# Recognition of a DUF1292 protein by a nanobody

The target is a DUF1292 domain-containing protein from Bacillaceae, and the sequence used may be one domain of it. The binder is a 114-residue nanobody.

Target sequence: MNIKETDLLREKYGSEITLYDEEDQEHLFHLLMELEFDGKHYAYFQSPDAEEGEIEVLKVEQLADGELELRYIDDNEWEDASEIFDIWTNKYD

Starting nanobody: QVQLVESGGGLVQAGGSLRLSCAASGSISSIRYMGWYRQAPGKQRELVAAINKQGIILYADSVKGRFTLSRDNAKNTVYLQMNSLKPEDTAVYYCNVIASEGYWGQGTQVTVSS

Folding the sequences together gives this model.
Amino acid sequence: MNIKETDLLREKYGSEITLYDEEDQEHLFHLLMELEFDGKHYAYFQSPDAEEGEIEVLKVEQLADGELELRYIDDNEWEDASEIFDIWTNKYD
Amino acid sequence: QVQLVESGGGLVQAGGSLRLSCAASGSISSIRYMGWYRQAPGKQRELVAAINKQGIILYADSVKGRFTLSRDNAKNTVYLQMNSLKPEDTAVYYCNVIASEGYWGQGTQVTVSS
Repeated sequence: MNIKETDLLREKYGSEITLYDEEDQEHLFHLLMELEFDGKHYAYFQSPDAEEGEIEVLKVEQLADGELELRYIDDNEWEDASEIFDIWTNKYD
Repeated sequence: QVQLVESGGGLVQAGGSLRLSCAASGSISSIRYMGWYRQAPGKQRELVAAINKQGIILYADSVKGRFTLSRDNAKNTVYLQMNSLKPEDTAVYYCNVIASEGYWGQGTQVTVSS
């Protein structure tokens, strides 16, 4: 398994990303880490609305013009990305 | 299992508006995300807008300020209001719902003429 830490999203947009809810209220998500594996790029966030210690996982896609987009992912991909995050972070304990 | 019913779409002149809807039924209590993707001829399918259970919405940069995603929880329905349409918005639009598995609608054609 070839896991690599990257900072592509952080370098382009910073470590704090504002997302909006359906009522147009701002929510500030803190970018904790970006991992790349199996040709896929995931970003892990701590959100102000999540219970303490909860991590949000979004997929980072690079568009043809070089822009980056955040996308929701299905359960299988979420399980894989979450497992890799746990493995990666546990190696620093 | 989740079933999806898409509606809306059609032909409109540039600058016009359309509203898409996608109603979900079946095992709806397990839905985590609902939204829209689109695919133009010769291009890859791309995000348009999606909303999670907590109401956090993700938009593609190309549609921000022009498209609005909303939902009616009583009907388990998401709506995509598309304003200021451009020819570049021409695509097949797919409803996408993620529960334990991902579900896709059959797609609805949106064509924006100049």

The site is largely acidic. It includes a strand and loop running from target Leu19 to Glu22, nearby His27 and Phe29, and a stretch from Glu69 to Trp78 that passes from strand through loop into helix. Numbering is sequential along each chain and follows no antibody convention.

All structures and binding outcomes here are computed predictions, with no experimental measurement behind them. Each candidate is made from, and compared with, the best design so far, called the incumbent.

## Gly55Asp/Glu101Ala

Binder Gly55, in CDR2, shares a backbone hydrogen bond with target Glu22, while Glu101, in CDR3, only grazes target Asp75. Bearing the Gly55Asp/Glu101Ala substitutions, the binder is predicted to bind far less strongly. No reliable pose emerges. An aspartate may be repelled by target Asp21 and Glu22, but the two substitutions cannot be judged separately.

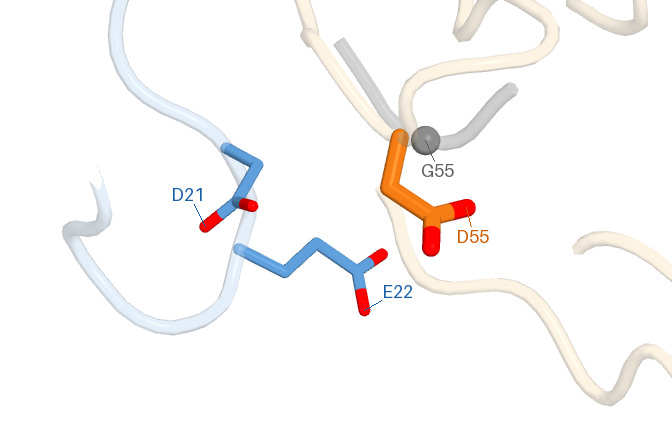
Gly55Asp beside target Asp21 and Glu22, with the old side chain gray, the new one orange and target residues blue. The close-ups each come from a single predicted structure, whose polar contacts are dashed; the description keeps to bonds found in a majority of the models.

## Ile98Leu

In CDR3, Ile98 rests against target Asp74. In terms of predicted binding, Ile98Leu is an improvement, and this candidate becomes the incumbent. Leu98 contacts target Tyr72, Ile73 and Asp74 and forms a backbone hydrogen bond with Asp75, while binder Ser100 gains a hydrogen bond to target Asn76. Moving the side-chain branch away from the backbone probably lets the loop fit more closely.

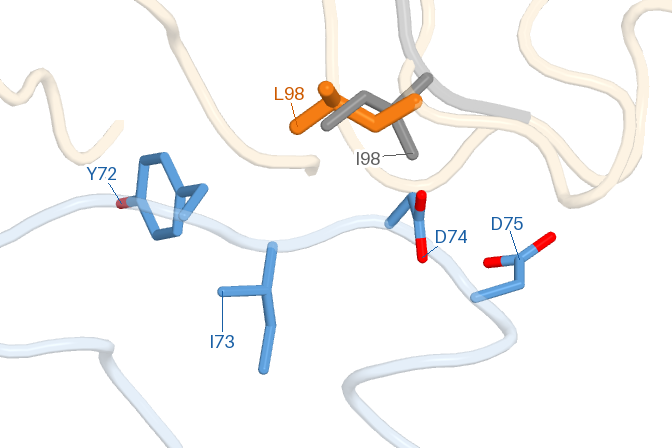
Ile98Leu with target Tyr72, Ile73, Asp74 and Asp75.

## Ser100Asp

Ser100, also in CDR3, hydrogen-bonds with target Asp75 and Asn76. Engineered into the incumbent, Ser100Asp greatly loosens predicted binding. Asp100 finds no lasting contact and, although a few contacts form elsewhere, the salt bridge from binder Arg32 to target Asp75 disappears. In this loop sequence, the added charge seems poorly accommodated near the target's aspartates.

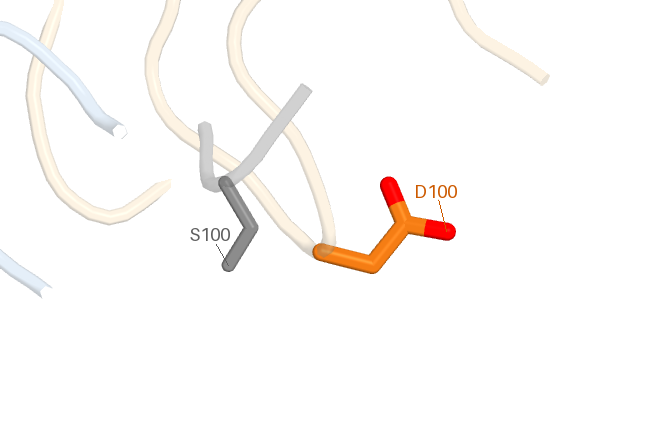
Ser100Asp, with the old binder laid onto the new pose and no target residue near enough to draw.

## Leu98Gln

Binder Leu98 lies along target Tyr72 to Asp75. Bearing the Leu98Gln substitution, the binder is expected to bind much less strongly. Gln98 touches only target Asp74, and the binder loses hydrogen bonds to target Glu56 and Asn76. A polar amide is probably a poor replacement for hydrocarbon against target Tyr72 and Ile73.

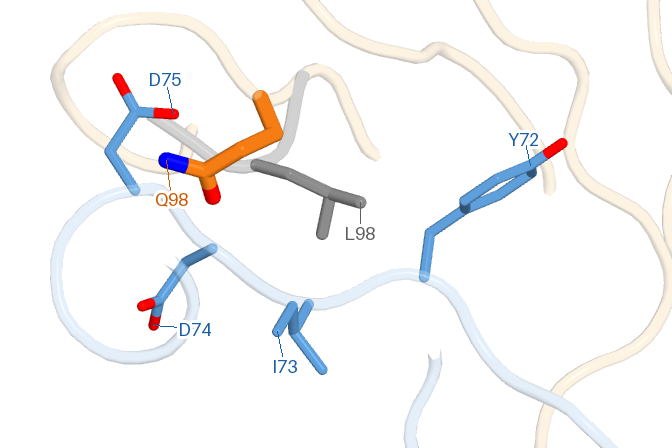
Leu98Gln with target Tyr72, Ile73, Asp74 and Asp75.

## Gly55Tyr

Binder Gly55 meets target Glu22 backbone to backbone. In terms of computed binding, Gly55Tyr is a large step backward. The complex cannot be modelled with confidence. The position may lack room for a side chain, or need a backbone conformation that only glycine adopts easily.

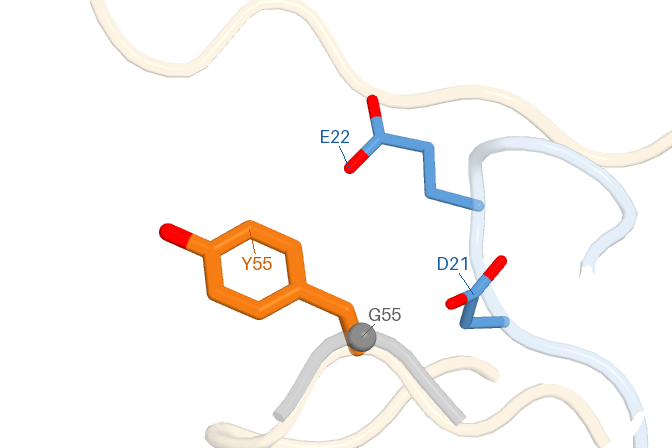
Gly55Tyr beside target Asp21 and Glu22.

## Arg32Leu/Leu58Asp

Arg32, in CDR1, forms a salt bridge with target Asp75 and leans on Trp78. The binder's Leu58, in CDR2, contacts the target's Leu19, Leu58, Leu70, Arg71 and Tyr72. Engineered into the incumbent, Arg32Leu/Leu58Asp sharply loosens predicted binding. No dependable pose remains. Losing the charge pair, placing a carboxylate among leucines, or both could be responsible.

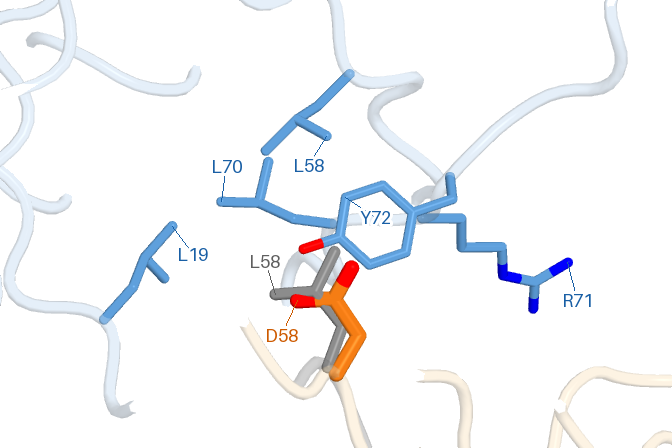
Leu58Asp laid onto the earlier design's pose, with target Leu19, Leu58, Leu70, Arg71 and Tyr72.

## Ile57Tyr

Ile57, in CDR2, pairs its backbone with target Tyr20 and touches Asp21 and Glu22. Bearing Ile57Tyr, the binder is predicted to bind far less strongly. It adopts a different pose, in which Tyr57 contacts target Glu69 and pairs with the backbone of Leu70. The bulky ring may not fit the original arrangement, and the alternative apparently offers less.

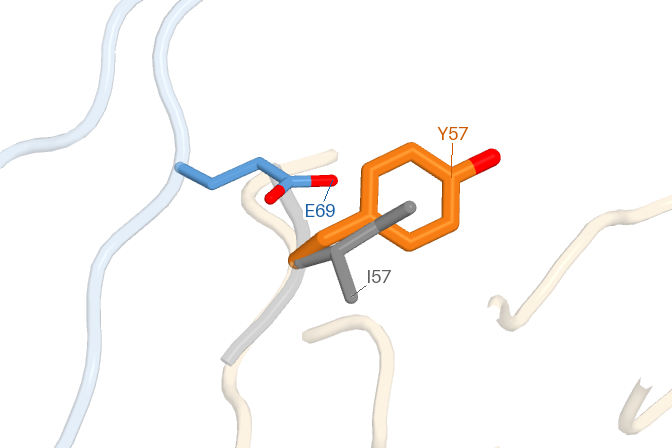
Ile57Tyr with target Glu69, the old binder laid onto the new pose.

## Ile56Pro

Ile56, in CDR2, sits among target Leu19, Asp21, His27 and Phe29, with a backbone hydrogen bond to Tyr72. In terms of modelled binding, Ile56Pro is a major step backward. The binder has no trustworthy placement. Proline restricts the backbone and lacks an amide hydrogen, so it could disrupt both packing and hydrogen bonding.

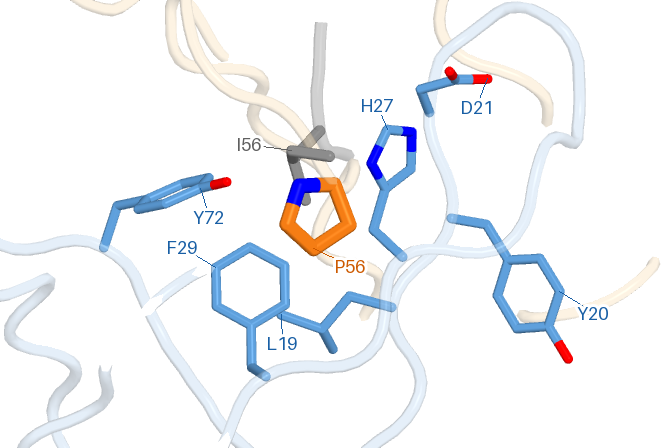
Ile56Pro laid onto the earlier design's pose, with target Leu19, Tyr20, Asp21, His27, Phe29 and Tyr72.

## Leu58Glu

Binder Leu58 occupies the leucine-rich patch beside target Arg71 and Tyr72. Engineered into the incumbent, Leu58Glu greatly loosens computed binding. No convincing pose is found. Although target Arg71 offers a positive charge, this single substitution suggests that the patch does not accept a carboxylate.

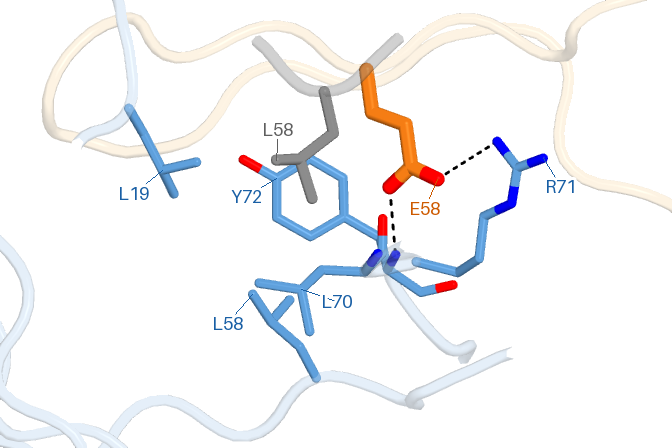
Leu58Glu with target Leu19, Leu58, Leu70, Arg71 and Tyr72.

## Ser100Asp/Gly102Gln

In CDR3, Ser100 hydrogen-bonds with target Asp75 and Asn76, whereas Gly102 has no persistent partner. Bearing Ser100Asp/Gly102Gln, the binder is predicted to bind more strongly, and both substitutions join Ile98Leu in the incumbent. Gln102 touches target Asp74 and makes a backbone hydrogen bond to it, while binder Ala99 and Asp100 pair with the backbones of target Asp75 and Asn76, respectively.

Since Ser100Asp alone fares badly in the same background, Gly102Gln accounts for the reversal, perhaps by steadying the loop in a shape that accommodates the aspartate. Its effect without Asp100 is untested.

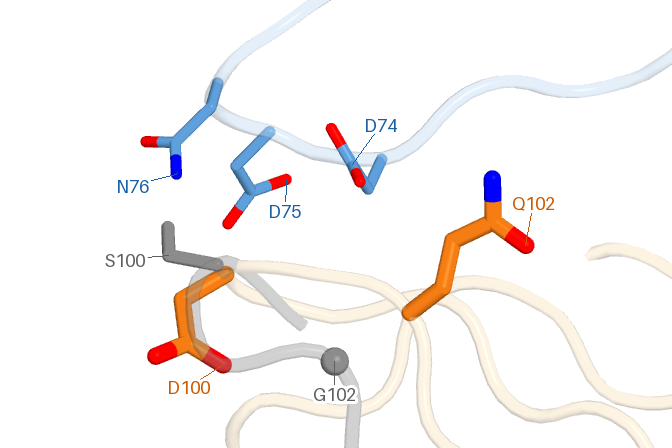
Ser100Asp/Gly102Gln with target Asp74, Asp75 and Asn76.

## Ala50Ile

Ala50, in CDR2, touches target Tyr72. In terms of predicted binding, Ala50Ile is neither a clear gain nor a clear loss, so the incumbent stands. Ile50 touches the same tyrosine, suggesting that the extra bulk fits but adds little.

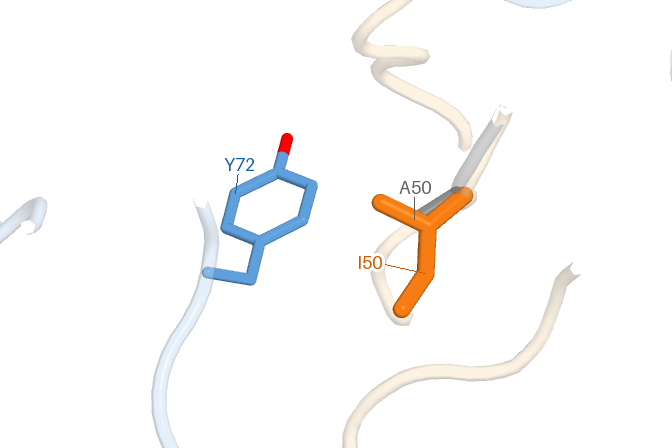
Ala50Ile beside target Tyr72.

## Gly55Tyr/Gln102Asn

Binder Gly55 bonds to the backbone of target Glu22, and binder Gln102 engages target Asp74. Engineered into the incumbent, Gly55Tyr/Gln102Asn severely loosens predicted binding. No pose can be assigned reliably. The earlier Gly55Tyr result suggests that the tyrosine is sufficient cause, leaving the effect of asparagine unknown.

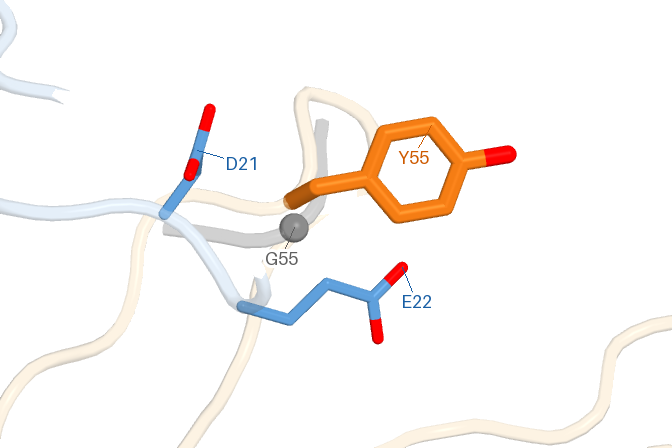
Gly55Tyr with target Asp21 and Glu22.

## Tyr33Ala

Tyr33, in CDR1, hydrogen-bonds to target Glu56 and lies against Tyr72. Bearing Tyr33Ala, the binder is expected to bind more strongly, and it becomes the incumbent. Ala33 gives up the hydrogen bond but still touches target Tyr72, and neighboring Arg32 gains contacts with target Asp74 and Trp78. Removing the ring may let CDR1 settle more closely.

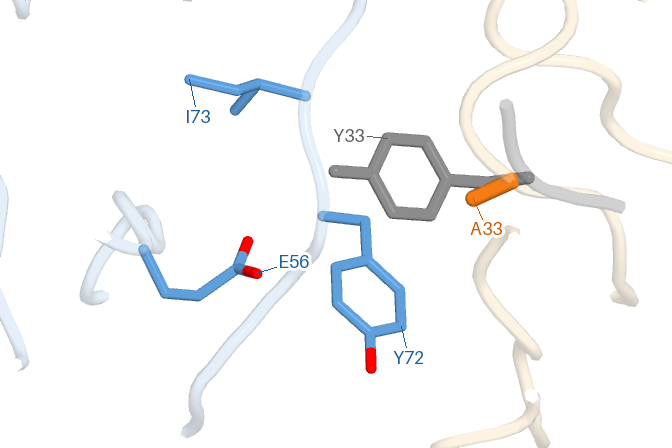
Tyr33Ala with target Glu56, Tyr72 and Ile73.

## Glu101Asp

Binder Glu101 only brushes target Asp74 and Asn76. In terms of computed binding, Glu101Asp is roughly level with the incumbent and is not kept. Asp101 brings its negative charge near target Asp74, and binder Asp100 loses its backbone pairing with target Asn76. These seemingly unfavorable changes do not explain the neutral result.

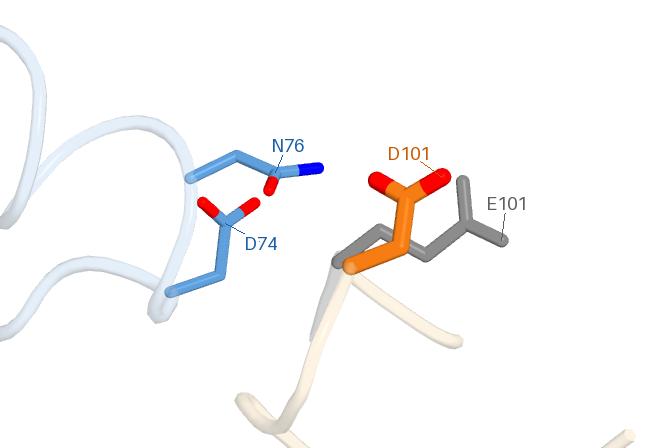
Glu101Asp with target Asp74 and Asn76.

## Asn52Ser/Leu58Phe

In CDR2, Asn52 touches and hydrogen-bonds to target Tyr72, while binder Leu58 now contacts target Leu19, Arg71 and Tyr72. Engineered into the incumbent, Asn52Ser/Leu58Phe greatly loosens modelled binding. Ser52 keeps the contact but loses the hydrogen bond, and Phe58 additionally reaches the target's Leu58 and Leu70. The missing bond or crowding by the ring could be responsible, but neither substitution is tested alone.

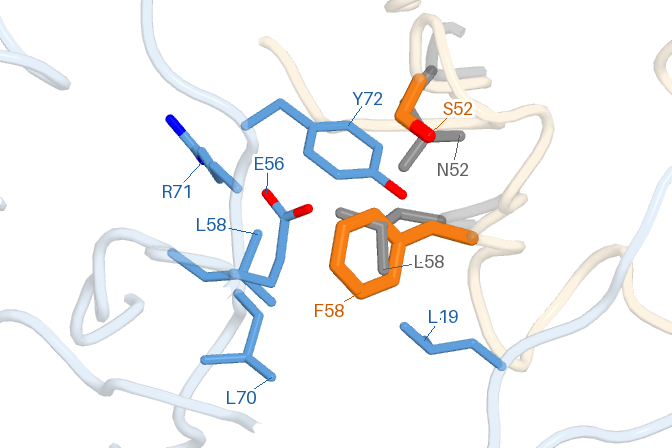
Asn52Ser/Leu58Phe with target Leu19, Glu56, Leu58, Leu70, Arg71 and Tyr72.

## Ala50Trp/Ala99Lys

Binder Ala50 touches target Tyr72, and Ala99, in CDR3, pairs with the backbone of target Asp75. Bearing Ala50Trp/Ala99Lys, the binder is predicted to bind far less strongly. Trp50 contacts target Arg71 and Tyr72, Lys99 retains the backbone bond, and binder Ile56 loses contact with target Asp21. Tryptophan may exceed the space that accepts isoleucine, although the lysine could also contribute.

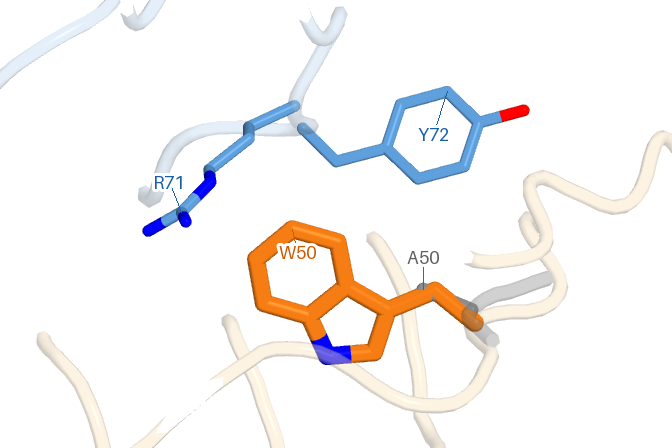
Ala50Trp with target Arg71 and Tyr72.

## The resulting design

The best design overall carries Tyr33Ala/Ile98Leu/Ser100Asp/Gly102Gln. It is predicted to bind far more strongly than the starting nanobody, through a confidently modelled interface.

Final sequence: QVQLVESGGGLVQAGGSLRLSCAASGSISSIRAMGWYRQAPGKQRELVAAINKQGIILYADSVKGRFTLSRDNAKNTVYLQMNSLKPEDTAVYYCNVLADEQYWGQGTQVTVSS

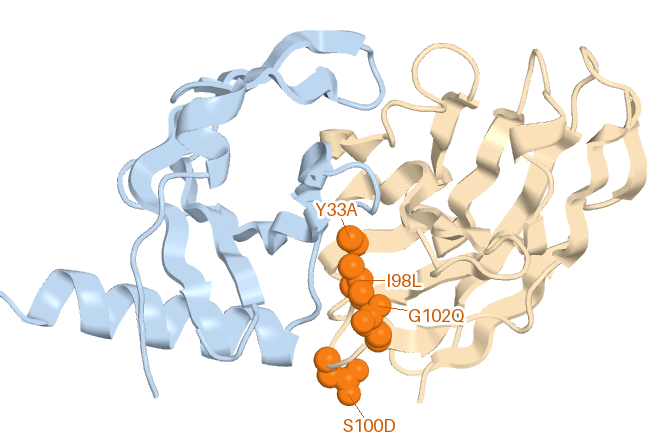
The whole final complex, with the target pale blue, the binder pale orange and the side chains that differ from the start as orange spheres.

## What this target wants from a binder

The predictions favor a CDR2 that pairs its backbone with target Tyr20 and Glu22, using glycine at binder position 55 and aliphatic side chains at 56 to 58. Target Tyr72 is a hub, contacted by binder positions 33, 50, 52, 56, 58 and 98. Around it, the models prefer alanine to tyrosine at 33, accept alanine or isoleucine at 50, retain a hydrogen-bonding asparagine at 52, and prefer leucine to isoleucine or glutamine at 98.

The favored design meets the acidic surface with salt bridges from binder Arg32 to target Asp75 and from framework Arg71 to target Glu22. Its CDR3 follows target Asp74 to Asn76 through backbone hydrogen bonds, with aspartate at 100 favored only alongside glutamine at 102.

In the binder, the predictions argue against replacing Gly55, and against proline at 56, tyrosine at 57 or an acid at 58. Large aromatics at 50 and 58 also warrant caution, although that evidence comes only from paired substitutions.